A minibinder against an Actinoplanes methyltransferase

The binder covered a patch of a SAM-dependent methyltransferase from Actinoplanes, made up mainly of an N-terminal helix with its adjoining loops, a stretch of strand and a loop near the C-terminus. All structures and binding outcomes here were computed, and none has been measured.

Target sequence: MEYYSLLPTMGEPEIVHAAVPGGASVLELGCGTGRILRPLAALGHRVHGVDESPAMLERMGGLPATLARLQDVRLDRTFDVVLLASTTLNGEPSLRRAFLATCRHHVDPGGLVVFQQNAPAWFDAVTESSAEIAGIRRVVRSALRHGDRVDLVVDYHVGDRTWTHEFPRYAITSRELARNLREAGLRFDGYLTEDRSWFTARPV

Starting binder, 74 residues: MTVDEKIAYSEELLKKMKGSPEDIKLAKKILKTSKQLREEIKELENGGKGEPVLLIEEIISQLFYAFLAIVRRR

Folding the sequences together gives this model.
């Protein structure tokens, strides 16, 4: 989600840092401008990002990065930690399954995959709203529910610029999550936060 | 827990925190950011709007989880 790429961090690097060994190699799938990776590098981790947007990667400031679609990338190495954050998991289910396969390919046999999803309760609470943070005004113009899917229309205002994104978010049940992980050769490891927005998995 | 309760609890935990100087510094930074955002909520509430407050409260909740992760590290 491009909105998160424009914001400062909101605790993500610290949650990851606390969950992993010091000085870990970290791959972030969907790294954007390096918002999460840059603080992780400052904390001593060896980072690498993947993003499909050349415009995002231009702003990585020298951090190692690969331009690729997440479902396509297959680097010739593995990492102590693979990170899929910014609720990327809650997109289209077929893409989610492909992203999980990419996570599995890149995690060391003894490594950890760290995920950030929309908290389950977020799906009950999401509604029309607006907020301004760091000079960005975000307006959820509509949030329409269709089963486990919410269709969002979000307007962004930065200075005189305005743009709109329309996109879905999919709730993921614990049963569906376990099945998606298993199909990718991963095993659910545990929740890192009480709201279940952060969890880990390990390769099998 | 409300935002104010999370901040008050974080202050209690920070006073008792044992850990590396680096972890203590991170915990202090997270809490400072949460307090700054709490002040933004107060300003928005005085301007008469609840809707912007919800996103800021979600961010403070994520910062609270990050704070707990650092304080409880071991």
């Amino acid at each position: 989600m491009e909105y998160y790429s424009l914001l400062p961090t909101m605790g993500e690097p610290e949650i990851v840092h606390a969950a992993v060994p010091g000085g870990a190699s970290v791959l972030e799938l969907g790294c954007g401008t390096g918002r999460i990776l840059r603080p992780l590098a400052a904390l001593g981790h060896r980072v690498h990002g993947v993003d499909e947007s050349p415009a995002m990667l231009e702003r990585m400031g020298g951090l190692p990065a690969t331009l690729a679609r997440l479902q396509d990338v297959r680097l010739d190495r593995t990492f102590d930690v693979v990170l899929l954050a910014s609720t990327t998991l809650n997109g289209e289910p077929s893409l989610r399954r492909a992203f999980l396969a990419t996570c599995r390919h890149h995690v060391d046999p003894g490594g950890l995959v760290v995920f950030q999803q929309n908290a389950p309760a977020w799906f009950d609470a999401v509604t029309e709203s607006s907020a301004e943070i760091a000079g960005i005004r975000r307006v959820v113009r509509s949030a329409l529910r269709h089963g486990d899917r919410v269709d969002l229309v979000v307007d962004y205002h930065v200075g005189d610029r305005t743009w709109t994104h329309e996109f879905p978010r999919y709730a993921i049940t614990s049963r569906e999550l376990a099945r998606n992980l298993r199909e990718a050769g991963l095993r659910f490891d545990g929740y890192l936060t009480e709201d279940r927005s952060w969890f880990t998995a390990r390769p099998v | 827990m409300t935002v104010d309760e999370k901040i008050a609890y974080s202050e209690e935990l920070l006073k008792k925190m044992k850990g590396s100087p680096e972890d203590i510094k991170l915990a202090k930074k997270i809490l400072k950011t949460s307090k700054q955002l709490r002040e933004e909520i107060k300003e928005l509430e005085n301007g008469g709007k609840g809707e912007p407050v919800l996103l800021i409260e979600e961010i403070i909740s994520q910062l609270f989880y990050a704070f707990l992760a650092i304080v409880r590290r071991r």

The binder's third helix made most of the initial contacts, running from the target's strand at Ala131 and Ile133, past Met10 and Asp195, to the helix carrying Glu14, Ile15 and Ala18. Its second helix added contacts with target Glu14 and Leu43.

1. Tyr65Trp + Ala66Leu + Arg73Met was judged in the prediction to bind far worse than the starting design. Binder Tyr65 had rested on target Thr193 and Asp195, Ala66 on Gly11 and Ile15, and Arg73 on His17 and Ala18. No reliable complex emerged, perhaps because leucine needed more room than alanine against the target's helix.

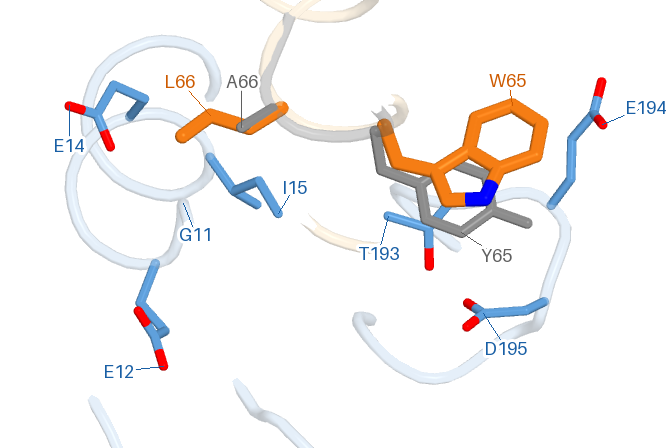
Tyr65Trp and Ala66Leu overlaid on the earlier pose near target Gly11, Ile15 and Asp195, with old side chains gray, new ones orange and target residues blue. The close-ups each come from a single predicted structure, whose polar contacts are dashed; the discussion ignores those that don't recur across predictions.

2. With Glu51Asp + Leu55Met + Arg73Lys, predicted binding was severely compromised. Binder Glu51 had only grazed target Ser129 and Ser130, while Leu55 lay against Ala131 and Ile133. All three changes were conservative, yet the binder found no convincing placement, and the old contacts do not explain why.

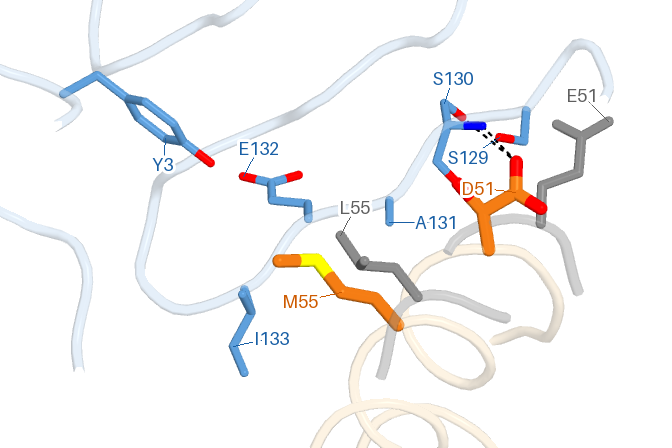
Leu55Met and Glu51Asp beside target Ser129 to Ile133.

3. On this prediction, Glu51Thr + Pro52Tyr + Ala66Tyr would make binding much weaker. Binder Pro52 had sat against target Ala131, and Ala66 against Gly11 and Ile15. Aromatic rings at these compact sites may have held the helix off the surface, though the model was too uncertain to show it.

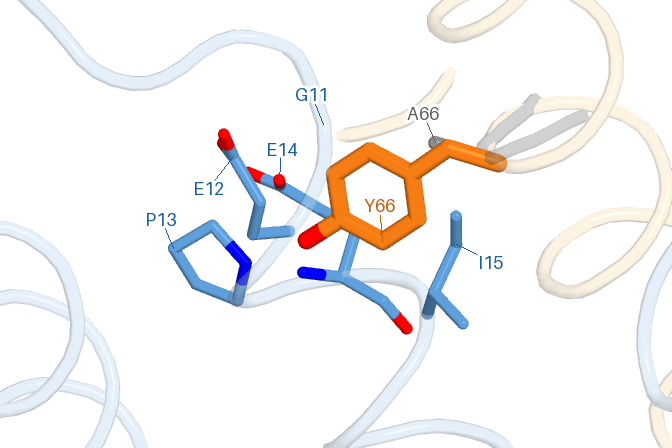
Ala66Tyr overlaid on the earlier pose, with target Gly11 to Ile15.

4. The Pro52Thr + Glu58Leu + Ala69Asp variant was modelled as engaging the target far less strongly than the starting design. Binder Glu58 had no lasting contact, and Ala69 just brushed target Ala18. Placing a carboxylate beside that methyl group could have been costly, as could losing the proline against target Ala131. No dependable pose was obtained.

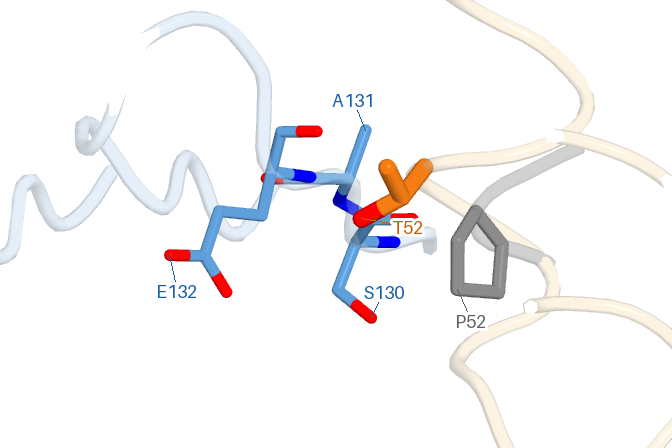
Pro52Thr overlaid on the earlier pose, with target Ser130, Ala131 and Glu132.

5. For Leu26Tyr + Leu55Ile + Ile56Leu, expected binding deteriorated sharply. Binder Leu26 had touched target Leu43, and Leu55 and Ile56 had shared Ile133. The binder could no longer be placed with confidence. Swapping leucine and isoleucine preserves volume but moves the branch point, so shape may have mattered.

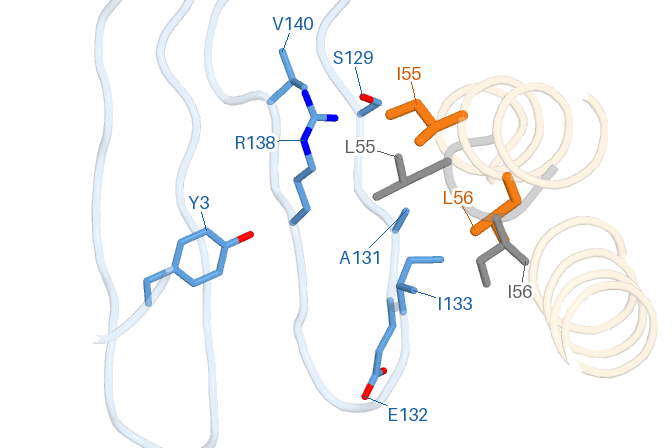
Leu55Ile and Ile56Leu near target Ala131, Glu132 and Ile133.

6. Glu51Ala + Tyr65Ala + Ile70Leu probably left the binder holding the target much less tightly. Binder Ile70 had leaned on target Glu14, but the most obvious loss was the Tyr65 ring over Thr193 and Asp195, a surface that alanine could hardly cover. Again the model settled on no clear arrangement.

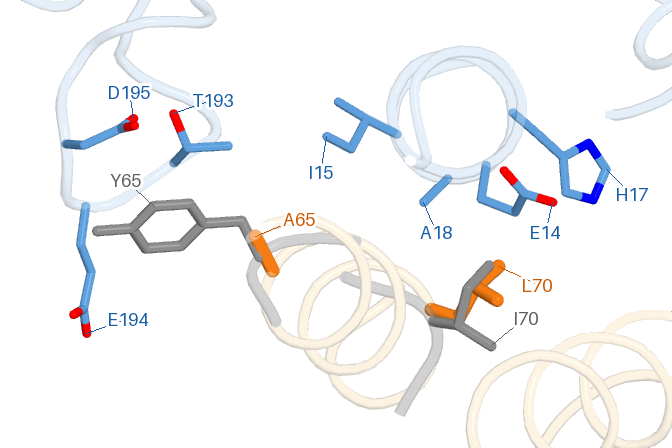
Tyr65Ala and Ile70Leu with target Glu14, Ala18, Thr193 and Asp195.

7. Ile30Arg + Ile56Met + Arg73Thr was predicted to bind far worse than the starting design. Binder Ile30 had contacted target Glu14, and Ile56 had met Ile133. Arginine might in principle have paired with the glutamate, but there was no trustworthy complex in which to look. Threonine also lacked the reach of Arg73 toward target His17 and Ala18.

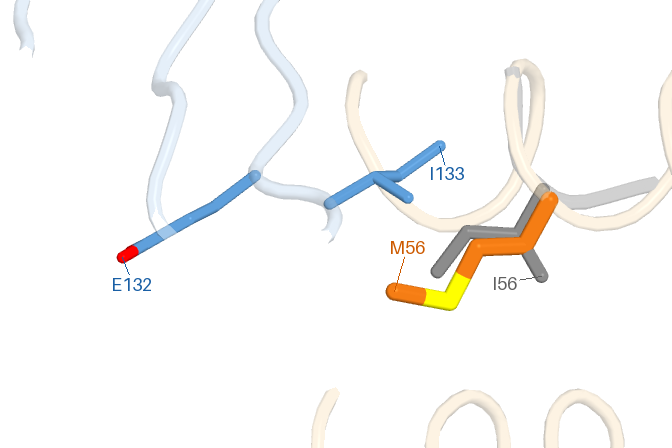
Ile56Met overlaid on the earlier pose beside target Glu132 and Ile133.

8. If Pro52Ile + Ile70Lys + Arg73Asn were made, binding would probably be badly impaired. These changes altered both ends of the binder's contact strip, at target Ala131 and at Glu14, His17 and Ala18. The placement became uncertain, so a second positive charge offered near Glu14 had brought no evident rescue.

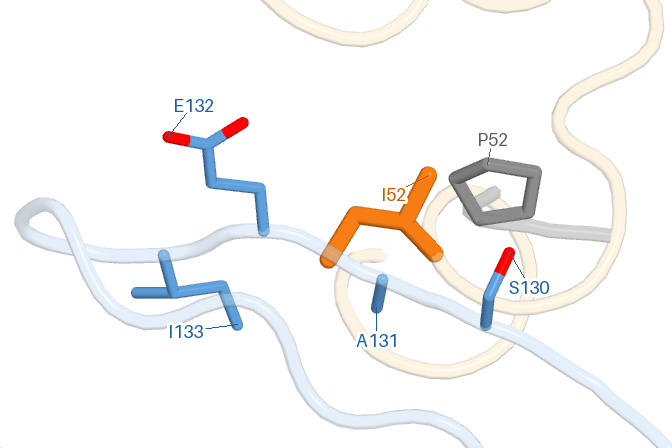
Pro52Ile overlaid on the earlier pose, with target Ser130 to Ile133.

9. Leu26Phe + Gln62Asn + Ala69Leu made predicted binding much stronger. Binder Phe26 kept target Leu43 and also reached Glu14 and His17. Where Gln62 had hydrogen-bonded to target Asp195, the shorter Asn62 bonded to the Met10 backbone and lay against Ile15. Leu69 turned a glancing contact into packing on target Ala18 and Leu192.

The binder shifted as well: its Leu63 moved from target Met10 to Glu14, Glu58 gained Met10 and Leu55 gained Glu132, while Ile30 and Ile56 lost their packing. Broader nonpolar coverage and a backbone anchor plausibly worked together. All three changes were carried forward.

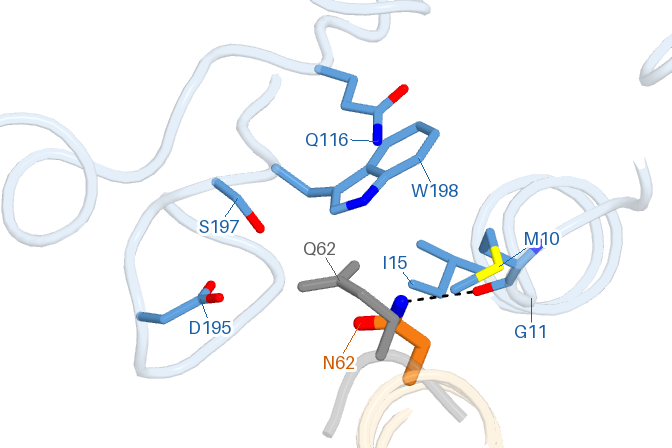
Gln62Asn among target Met10, Gly11, Ile15 and Asp195.

10. In the model, Phe26Leu + Asn62Gln + Leu63Met engaged the target far less strongly than the best design so far. It undid two of the preceding changes and altered the binder's leucine against target Glu14. With no credible pose remaining, Leu69 was apparently insufficient in this setting.

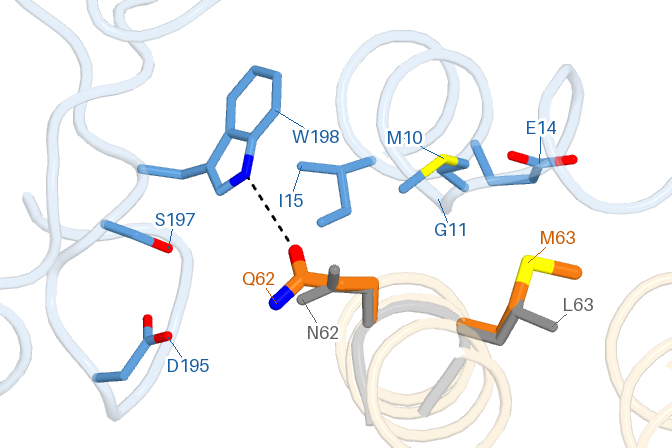
Asn62Gln and Leu63Met near target Met10, Glu14 and Ile15.

11. For Ile30Met + Glu58Ser + Asn62Met, computed binding deteriorated. Binder Met30 gained packing on target Glu14, but Ser58 lost Met10. Met62, whose side chain could not replace the asparagine's hydrogen bond, only skimmed its surroundings. Binder Leu55 also let go of target Ala131 and Glu132, and Tyr65 of Ile15, suggesting that the helix had loosened.

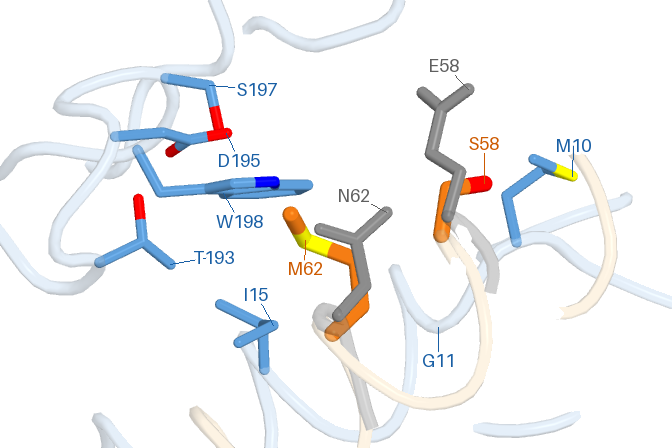
Asn62Met and Glu58Ser with target Met10, Gly11, Ile15 and Asp195.

12. Phe26Val + Leu55Asn + Tyr65Leu probably left the binder attached much less tightly. It removed the binder's rings from target Glu14, His17 and Leu43 and from Ile15 and the Thr193 to Asp195 loop, and put a polar amide against Ala131 and Ile133. Any of these could have caused the loss of a defined pose.

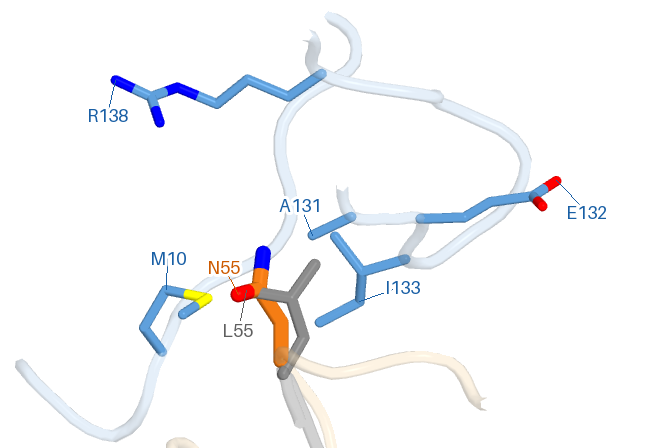
Leu55Asn beside target Met10, Ala131, Glu132 and Ile133.

13. Phe26Gly + Glu51Thr + Ala66Leu was judged computationally to bind far worse than the best design so far. Glycine removed the binder's ring and could have destabilized its second helix. Glu51 had by now been hydrogen-bonding to target Ser130, and Ala66 sat against Glu14 and Ile15. As with every enlargement of Ala66, no reliable complex resulted.

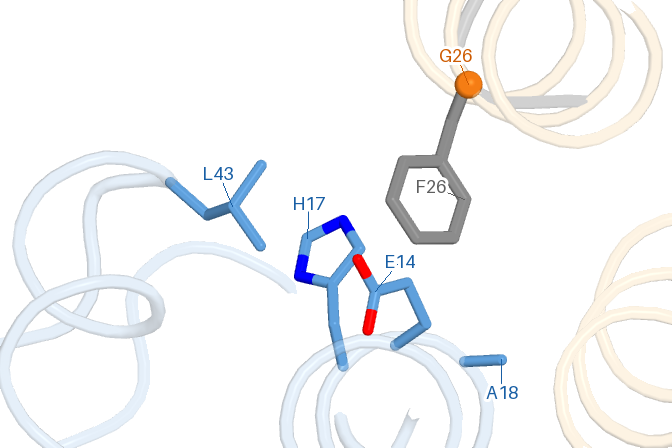
Phe26Gly overlaid on the earlier pose, with target Glu14, His17, Ala18 and Leu43.

14. With Gly47Lys + Ser61Lys, predicted binding improved. Neither binder position had made a steady contact. Lys47 still made none, but Lys61 reached target Asp195 and formed a salt bridge. That charge pair was the likelier source of the gain, although it was not tested alone. Both lysines were kept.

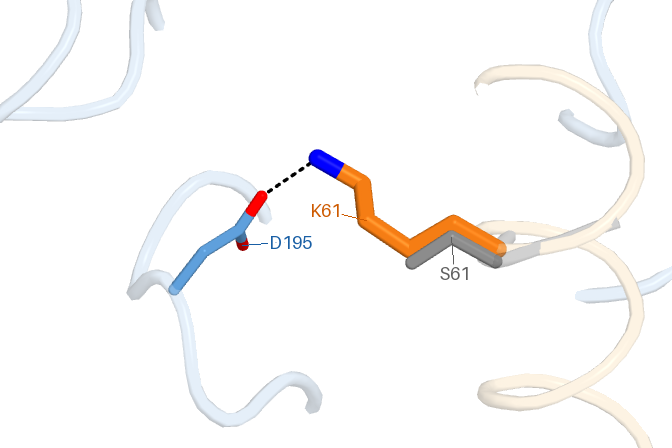
Ser61Lys with target Asp195.

15. On this prediction, Glu51Leu + Lys61Thr + Leu63His would make binding weaker. Binder Thr61 lost the salt bridge, and Tyr65 lost a hydrogen bond to the backbone of target Asp195. Leu51 removed a like charge near target Glu132 but gave up the bond to Ser130, while His63 still lay against Glu14. The lost polar contacts seem the best explanation.

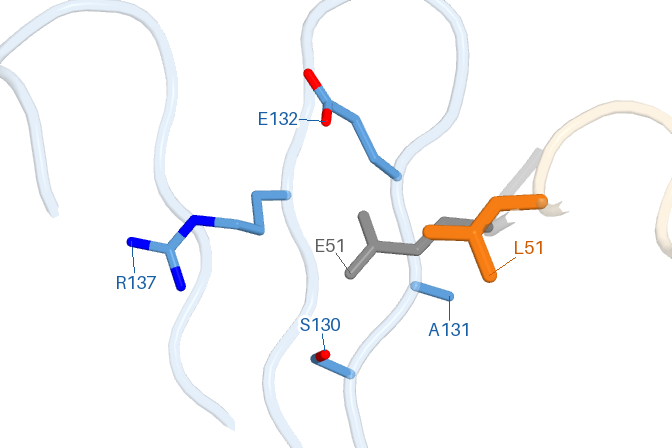
Glu51Leu near target Ser130, Ala131 and Glu132.

16. The Gly50Lys + Glu51Asp + Glu58Tyr variant was predicted to engage the target more strongly than the best design so far. Binder Glu51 had bonded to target Ser130 but sat close to the negative Glu132. The shorter Asp51 bonded to the Glu132 backbone instead and nestled against Ala131 and Ile133, and binder Pro52 also gained Ile133. Tyr58 kept the contact with target Met10, now with a ring well suited to methionine, while Lys50 had no steady partner.

All three were kept. Glu51Asp had also appeared in variant 2, so the predicted effect evidently depended on the other residues present.

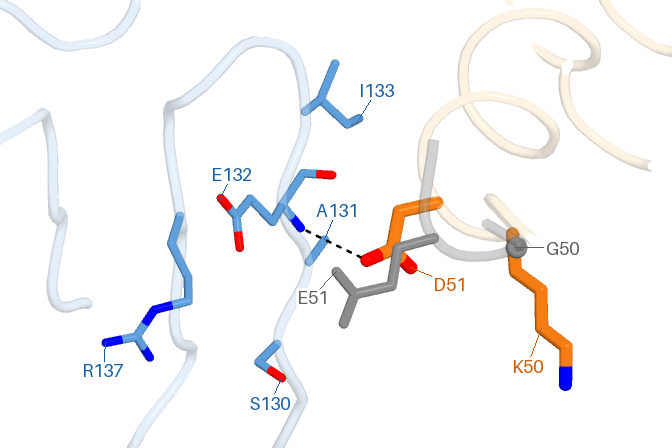
Glu51Asp and Gly50Lys beside target Ser130 to Ile133 and Arg137.

Variant 16 was the best overall, with a confidently modelled interface and far better predicted binding than the start. It carried Leu26Phe + Gly47Lys + Gly50Lys + Glu51Asp + Glu58Tyr + Ser61Lys + Gln62Asn + Ala69Leu.

Final binder: MTVDEKIAYSEELLKKMKGSPEDIKFAKKILKTSKQLREEIKELENKGKKDPVLLIEYIIKNLFYAFLLIVRRR

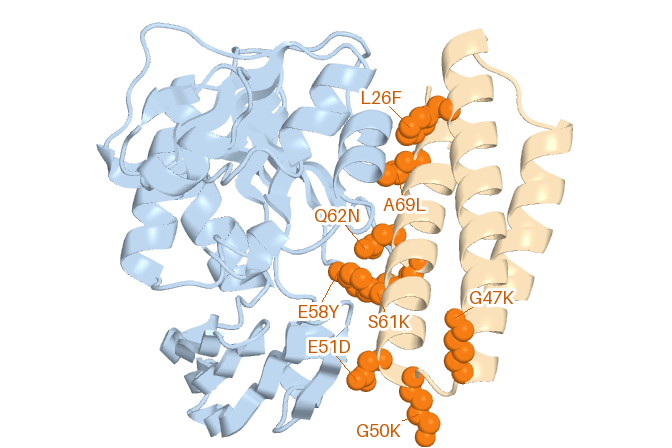
The final complex, with the target pale blue, the binder pale orange and side chains that differ from the start as orange spheres.

For this target, the predictions favor a helix with a largely nonpolar face and a few well-placed polar anchors. Binder Pro52, Leu55, Tyr58 and Ile59 covered target Ile133 and Met10, while Leu63, Leu69 and Ile70 covered Glu14, Ala18 and Leu192. Aromatic rings suited binder position 26, as phenylalanine against target His17 and Leu43, and position 65, as tyrosine over Ile15 and the Thr193 to Asp195 loop.

The favored anchors were short polar side chains, binder Asp51 and Asn62, bonding to the target's backbone at Glu132 and Met10. Longer, positive ones served elsewhere, with Lys61 pairing with target Asp195 and Arg73 bonding to the backbone of His17, Ala18 and Val20.

The predictions argue against bulk at binder position 66, smaller residues at 26 or 65, longer ones at 62, and replacing Pro52, Leu55, Lys61 or Arg73. Since every variant combined changes, these preferences remain inferences from groups of substitutions.